# Design review: a minibinder against ribosomal protein bL25

The target was large ribosomal subunit protein bL25 from Enterobacterales.

Target sequence: MLTIKANLRIYHKKGATRRLRKQNKCPAVIYNRGQEPSIPIILNQNDILHPEAVIQLYKNNVILLFIENQQPITVKVQELQYHPFKSKLIHIDFTRV

Starting binder sequence: SPDDEALVREFGRILQEIIRSYQRGEPTSFRSISRLFQLADRIKEPGLKRRALGALRRVVEVIRSGEDVPRRLEAILAEVMQ

The two are predicted to dock like this:
């Protein structure tokens, strides 16, 4: 089971996600299936670009997210987008399971 | 087997769609690649299944690299359809 460390994303200013991409980070969002609001997060590209991690993302297996070292939550990938010309992820949308 | 042949044909069709999307400068669809894994997993003949999964690992590596993606994916497609 793939385990990924994440941080909460608290900035909503224009350009914040562009700076994250410059810092080898990937913006992501966790969508809840109920009435709870979505959770914007940050991932390290190094944690999600190594070959085994990428395969697990595409196989759509259950993934453990540790947000700010809190108790992990379980998610599946809903959508992800790779940069067409660079070895990096642009964003990931998760669904809590 | 006829079932495995249909799986390989659908695999090839989806991979060709992915190649076309890259040629148009569009982002790769997560669902298309996820479906390729699902198709490969359903192949019953073990040798063929191993070759399909091996090809998919190469597809993922090509996409992860972002380098010369359409040409490199076309090479993988040609090998799978042989």
């Amino acid at each position: 089971m793939l385990t990924i460390k994440a941080n909460l994303r608290i900035y909503h200013k224009k350009g914040a996600t562009r700076r994250l991409r410059k810092q080898n980070k990937c913006p992501a969002v966790i969508y809840n299936r109920g009435q709870e609001p979505s959770i914007p997060i940050i991932l390290n590209q190094n944690d999600i670009l190594h070959p085994e991690a990428v395969i697990q993302l595409y196989k759509n297996n259950v993934i453990l997210l540790f947000i700010e070292n809190q108790q992990p939550i379980t998610v599946k990938v809903q959508e992800l987008q790779y940069h067409p010309f660079k070895s990096k992820l642009i964003h990931i949308d998760f669904t809590r399971v | 087997s006829p079932d495995d042949e249909a799986l390989v044909r659908e695999f090839g069709r989806i991979l060709q769609e992915i190649i076309r999307s890259y040629q148009r400068g569009e982002p790769t669809s997560f669902r298309s690649i996820s479906r390729l894994f699902q198709l490969a997993d359903r192949i019953k003949e073990p040798g063929l299944k191993r070759r399909a999964l091996g090809a998919l690992r190469r597809v993922v590596e090509v996409i992860r690299s972002g380098e010369d993606v359409p040409r490199r994916l076309e090479a993988i497609l040609a090998e799978v359809m042989q």

All structures and effects on binding described here were computed by a prediction model, and none was measured in the laboratory.

## Helix 2 and the end of helix 3

The first design made the substitution Phe37→His in binder helix 2, where the phenylalanine lay against the target's Ile55, Tyr58 and Lys59. It was predicted to hurt binding badly. The model could no longer place the binder reliably, suggesting that a smaller, more polar ring suited this largely nonpolar patch poorly.

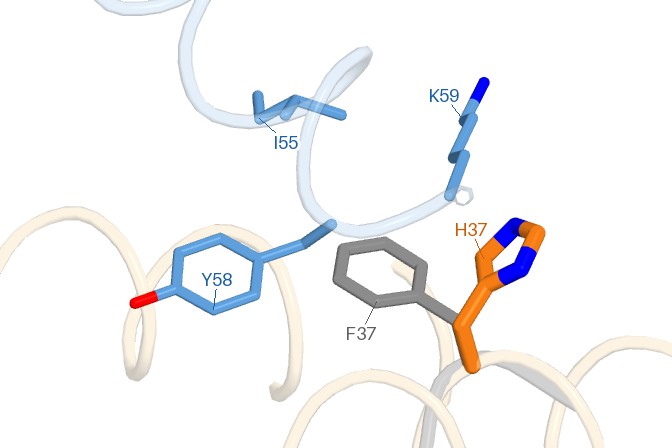
Phe37→His, with the old side chain in gray, the new one in orange, and target residues Ile55, Tyr58 and Lys59 in blue. These views use one predicted model apiece and draw its polar contacts as dashes; the discussion ignores those that don't recur across predictions.

Gly66→Tyr changed a binder loop residue that only grazed the target's Pro84, Phe85 and Lys86. With it in place, the target was expected to be held about as tightly as by the parent, the best design so far. The tyrosine rested on Pro84 alone, perhaps too little contact to matter.

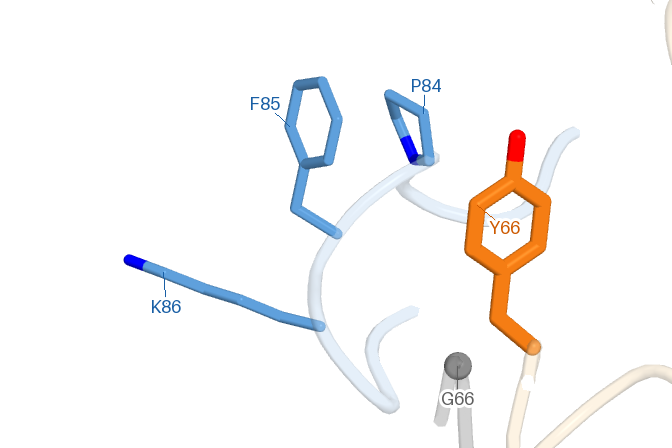
Gly66→Tyr beside target residues Pro84, Phe85 and Lys86.

Phe30→Leu replaced a helix 2 ring nestled among the target's Tyr58, Asn60 and strand residues Val77 to Leu80. Once it was introduced, the design became a far weaker binder in the model. No dependable complex emerged, so hydrophobicity without the broad ring was apparently not enough.

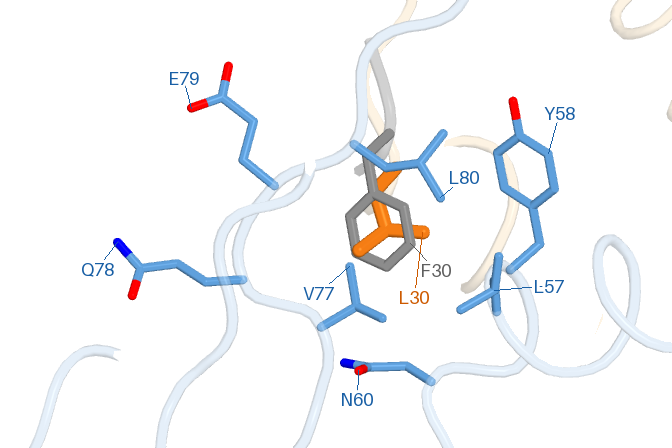
Phe30→Leu among target residues Tyr58, Asn60 and Val77 to Leu80.

Glu61→Phe altered a helix 3 residue that just reached the target's Pro51. The variant was predicted to bind about as well as the parent. The ring met the target's Pro51 and Ile55, and binder Val60 also reached Ile55, but binder Arg64 lost Pro51, possibly offsetting the gains.

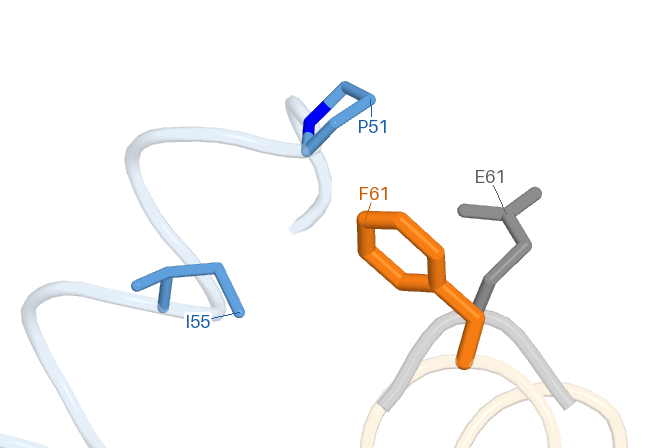
Glu61→Phe with target residues Pro51 and Ile55.

Phe30→Asp and Arg64→Gly came together. Besides the ring next to the target's Tyr58, they removed an arginine that touched the target's Leu49, Pro51 and Val54, hydrogen-bonded to the Leu49 backbone, and bonded through its own backbone to target Ser87. The pair severely hurt predicted binding. The binder's position became uncertain, and either a charge in a nonpolar site or the missing arginine could have been responsible.

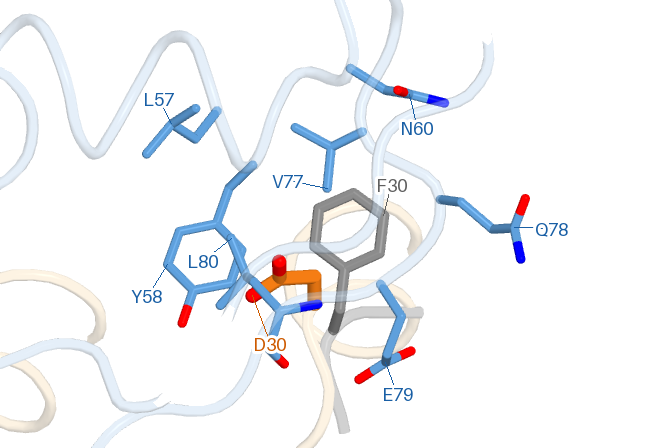
Phe30→Asp laid onto the parent's pose, near target residues Tyr58, Val77 and Leu80.

Phe37→Leu put an aliphatic side chain where the ring had covered the target's Ile55, Tyr58 and Lys59. Were it adopted, the model indicated, the target would be held far more weakly. As with histidine, no reliable arrangement was found, implying that the site needed size as well as nonpolar character.

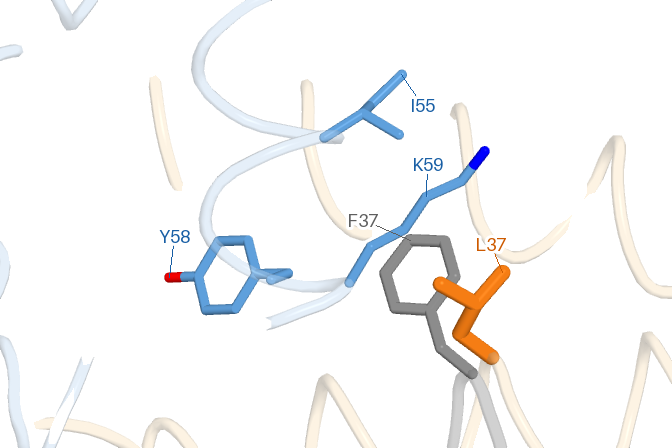
Phe37→Leu facing target residues Ile55, Tyr58 and Lys59.

The next design combined Phe37→Leu, at that same patch, with Thr28→Ile, at a binder loop residue that brushed the target's Glu79 and Leu80. With both introduced, predicted binding became much weaker. The model again settled on no trustworthy complex. Leu37 alone had done as much, and Ile28 did not rescue it.

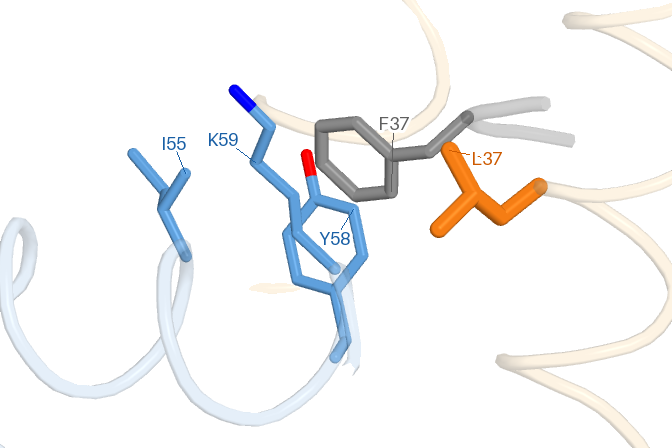
Phe37→Leu in the paired design, with target residues Ile55, Tyr58 and Lys59.

Ser1→Asp changed the binder's first residue, which had no lasting target contact, while Ile33→Pro replaced a helix 2 residue resting on the target's Tyr58. This variant was predicted to bind far worse. It could not be placed with confidence. Proline lacks the backbone NH that a helix uses and was the likelier cause, though it was not tested alone.

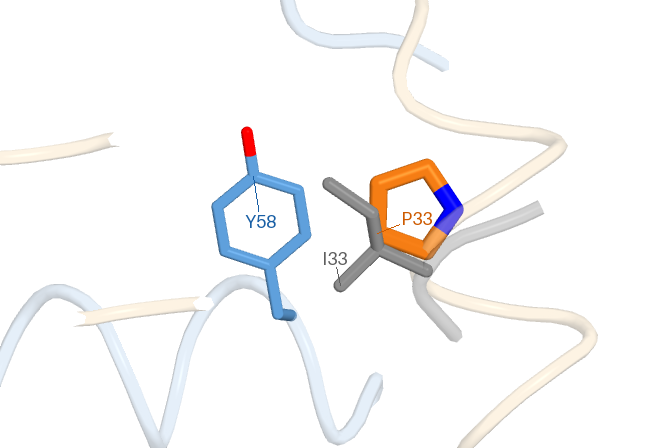
Ile33→Pro next to target residue Tyr58.

## The target backbone at Leu49 and the surface around Tyr58

Arg64→Tyr replaced the binder arginine that lay along the target's Leu49, Pro51 and Val54 and bonded to Leu49 and Ser87. It hurt predicted binding. Tyrosine kept both hydrogen bonds and added packing and a backbone bond with target Tyr82, but left Pro51 and Val54. Elsewhere, binder Val60 gained target Ile55 and binder Phe30 lost target Glu79. A rigid ring probably followed this surface less well than arginine's flexible chain.

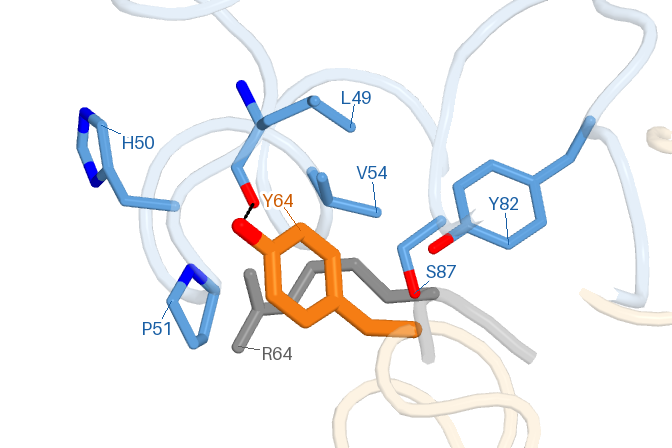
Arg64→Tyr among target residues Leu49, Pro51, Val54, Tyr82 and Ser87.

Ser34→Met was paired with Ser65→Trp. Binder Ser34 had hydrogen-bonded to the backbone of the target's Tyr58, while Ser65 had skimmed the target's Lys86 and Ser87. With both adopted, the target was expected to be held far more weakly. No convincing binding mode remained. Methionine could not supply serine's hydrogen bond and tryptophan may have crowded the target loop, but their effects were not separated.

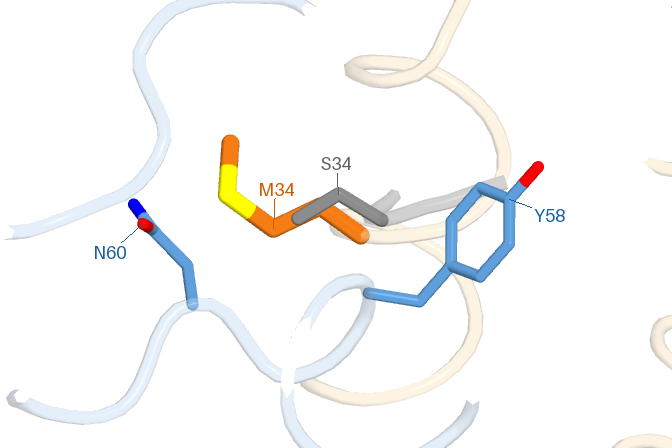
Ser34→Met near target residues Tyr58 and Asn60.

Phe30→Tyr added a hydroxyl to the binder ring between the target's Tyr58, Asn60 and Val77 to Leu80. Once it was introduced, the modelled binder became neither clearly tighter nor weaker. Tyrosine kept most of the packing and hydrogen-bonded to target Asn60 and the backbones of Leu57 and Asn60. Binder Val60 gained target Ile55, while binder Ile63 lost target Tyr82. The new bonds may only have repaid the cost of taking the hydroxyl out of water.

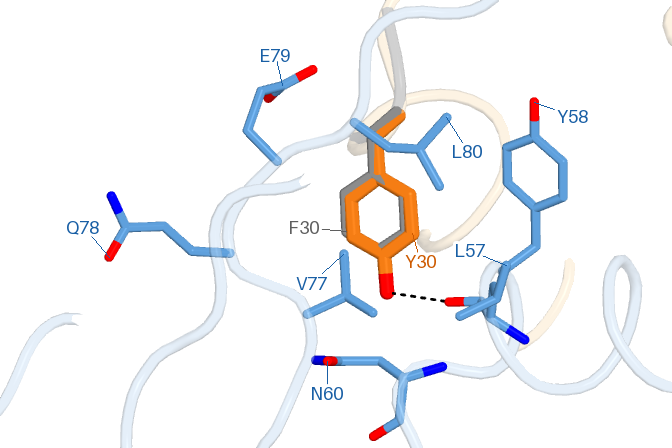
Phe30→Tyr with target residues Leu57, Tyr58, Asn60 and Val77 to Leu80.

Phe30→Gln exchanged the same ring, between the target's Tyr58 and strand, for a flexible amide. The variant bound far worse in the prediction. The model found no secure placement, consistent with a need for an aromatic ring here.

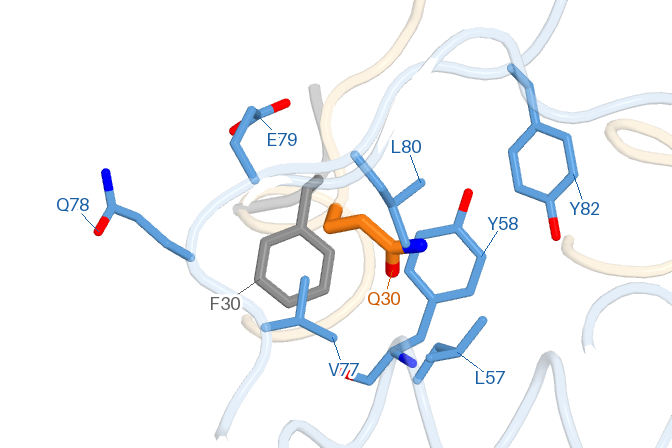
Phe30→Gln laid onto the parent's pose, near target residues Tyr58, Val77, Leu80 and Tyr82.

Ile33→Val and Ser34→Asn changed two binder neighbours, the first touching the target's Tyr58 and the second bonded to its backbone. Together they greatly helped predicted binding, and this design became the parent. Val33 still touched Tyr58, while Asn34 bonded to the backbones of both Tyr58 and target Lys59. The longer amide plausibly reached the backbone more easily, but neither substitution was tried alone, so the credit belonged to the pair.

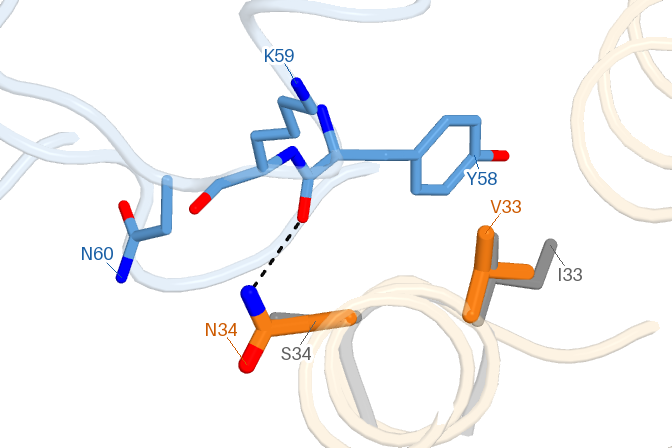
Ile33→Val and Ser34→Asn with target residues Tyr58, Lys59 and Asn60.

On the new parent, Phe30→Tyr was combined with Ile63→Glu. The phenylalanine had touched the target's Tyr58, Asn60, Val77, Glu79 and Leu80, and the helix 3 isoleucine had leaned on target Tyr82. Were both adopted, the predicted hold on the target would be far weaker. Tyr30 bonded to target Asn60 and the Leu57 backbone, but Glu63 hardly reached Tyr58 or Tyr82. Binder Arg64 gained Tyr82 while losing its bond to target Leu49 and its contact with Val54. Since Tyr30 had been neutral in the earlier parent, a charge beside two aromatic rings was the likelier problem.

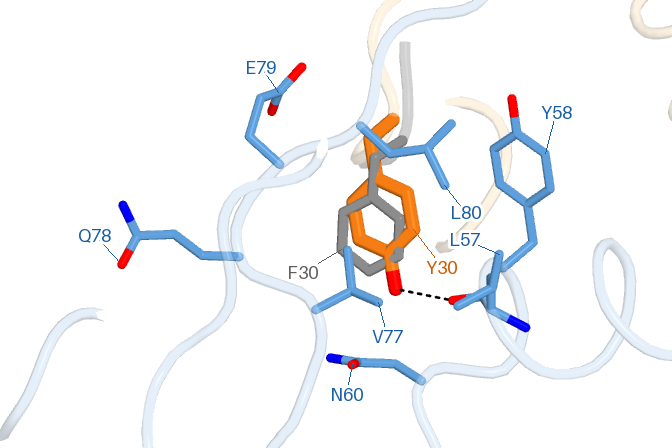
Phe30→Tyr in the paired design, with target residues Leu57, Tyr58, Asn60 and Leu80.

## Around the target's Pro84 loop

Gly66→Pro replaced the binder glycine that lightly touched the target's Pro84, Phe85 and Lys86. Once it was introduced, the design became a tighter predicted binder and was carried forward as the parent. Proline fitted against all three residues, whereas tyrosine had met only one, and it may also have stiffened the binder loop. Binder Pro27 moved from target Pro84 to Gln81, binder Ile63 took over from Val60 on target Tyr58, and binder Arg64 gained target His50.

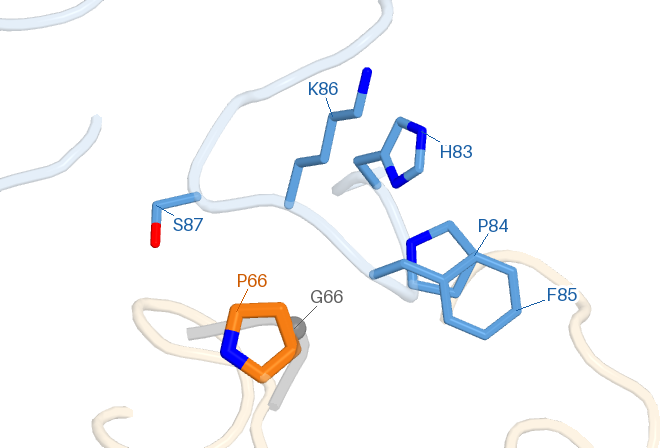
Gly66→Pro beside target residues His83 to Ser87.

Phe37→Asp and Arg64→Lys replaced the binder ring on the target's Ile55, Tyr58 and Lys59 and the arginine spanning the target's Leu49, His50, Pro51 and Val54. The variant was predicted to bind far worse. It yielded no reliable complex. Earlier results at position 37 made the aspartate a sufficient explanation, leaving the effect of lysine unknown.

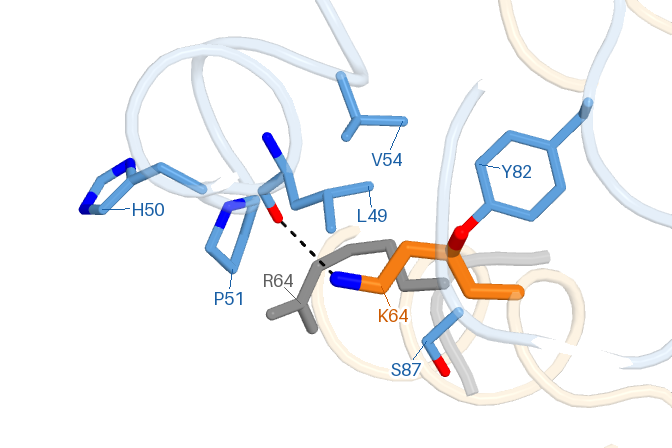
Arg64→Lys among target residues Leu49, His50, Pro51, Val54 and Ser87.

Pro27→Ala and Glu45→Asp changed two binder loop residues, the first lying on the target's Gln81 and the second lacking any consistent contact. They left predicted binding about the same, and the parent was kept. Ala27 touched target Gln81 and Pro84, while Asp45 remained out of steady contact, suggesting that neither original side chain was essential.

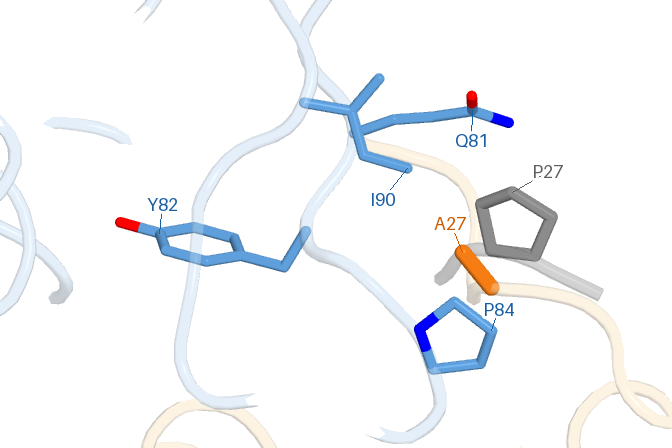
Pro27→Ala near target residues Gln81, Tyr82, Pro84 and Ile90.

## The interface as a whole

The best design carried Ile33→Val, Ser34→Asn and Gly66→Pro. It was predicted to bind far better than the starting design, with a confidently modelled interface.

Final binder sequence: SPDDEALVREFGRILQEIIRSYQRGEPTSFRSVNRLFQLADRIKEPGLKRRALGALRRVVEVIRSPEDVPRRLEAILAEVMQ

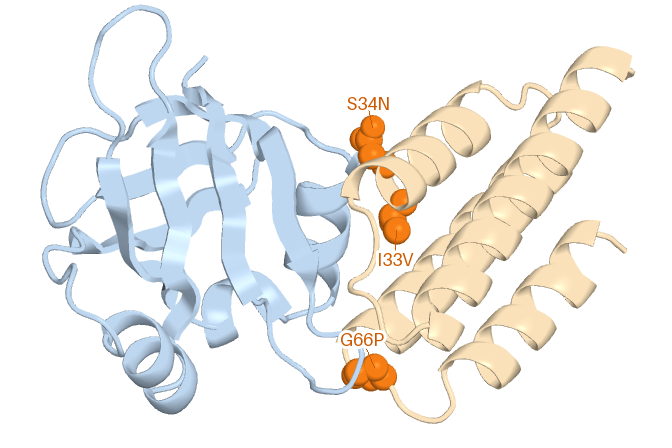
The final complex, with the target in pale blue, the binder in pale orange, and the side chains changed from the start as orange spheres.

The predictions favored two aromatic anchors on binder helix 2, both touching the target's Tyr58. Position 30 accepted phenylalanine or tyrosine, and position 37 accepted none of the replacements tried for phenylalanine. Between them, the preferred pair was a compact, nonpolar Val33 and a hydrogen-bonding Asn34, which in the final complex kept its bond to the target backbone at Tyr58 but not at Lys59.

Further along the binder, the favored design kept nonpolar Val60 on the target's Val54 and Ile55, Ile63 on its Tyr58 and Tyr82, and a long Arg64 reaching its Leu49 backbone. Proline at binder position 66 best suited the target's Pro84 loop, while aromatic rings at 61 or 66 brought no predicted gain.

The predictions disfavored smaller side chains at either anchor, whether polar or not, and tyrosine at 64. Proline at 33, glutamate at 63, and methionine at 34 with tryptophan at 65 also looked worth avoiding, although that evidence came only from paired substitutions.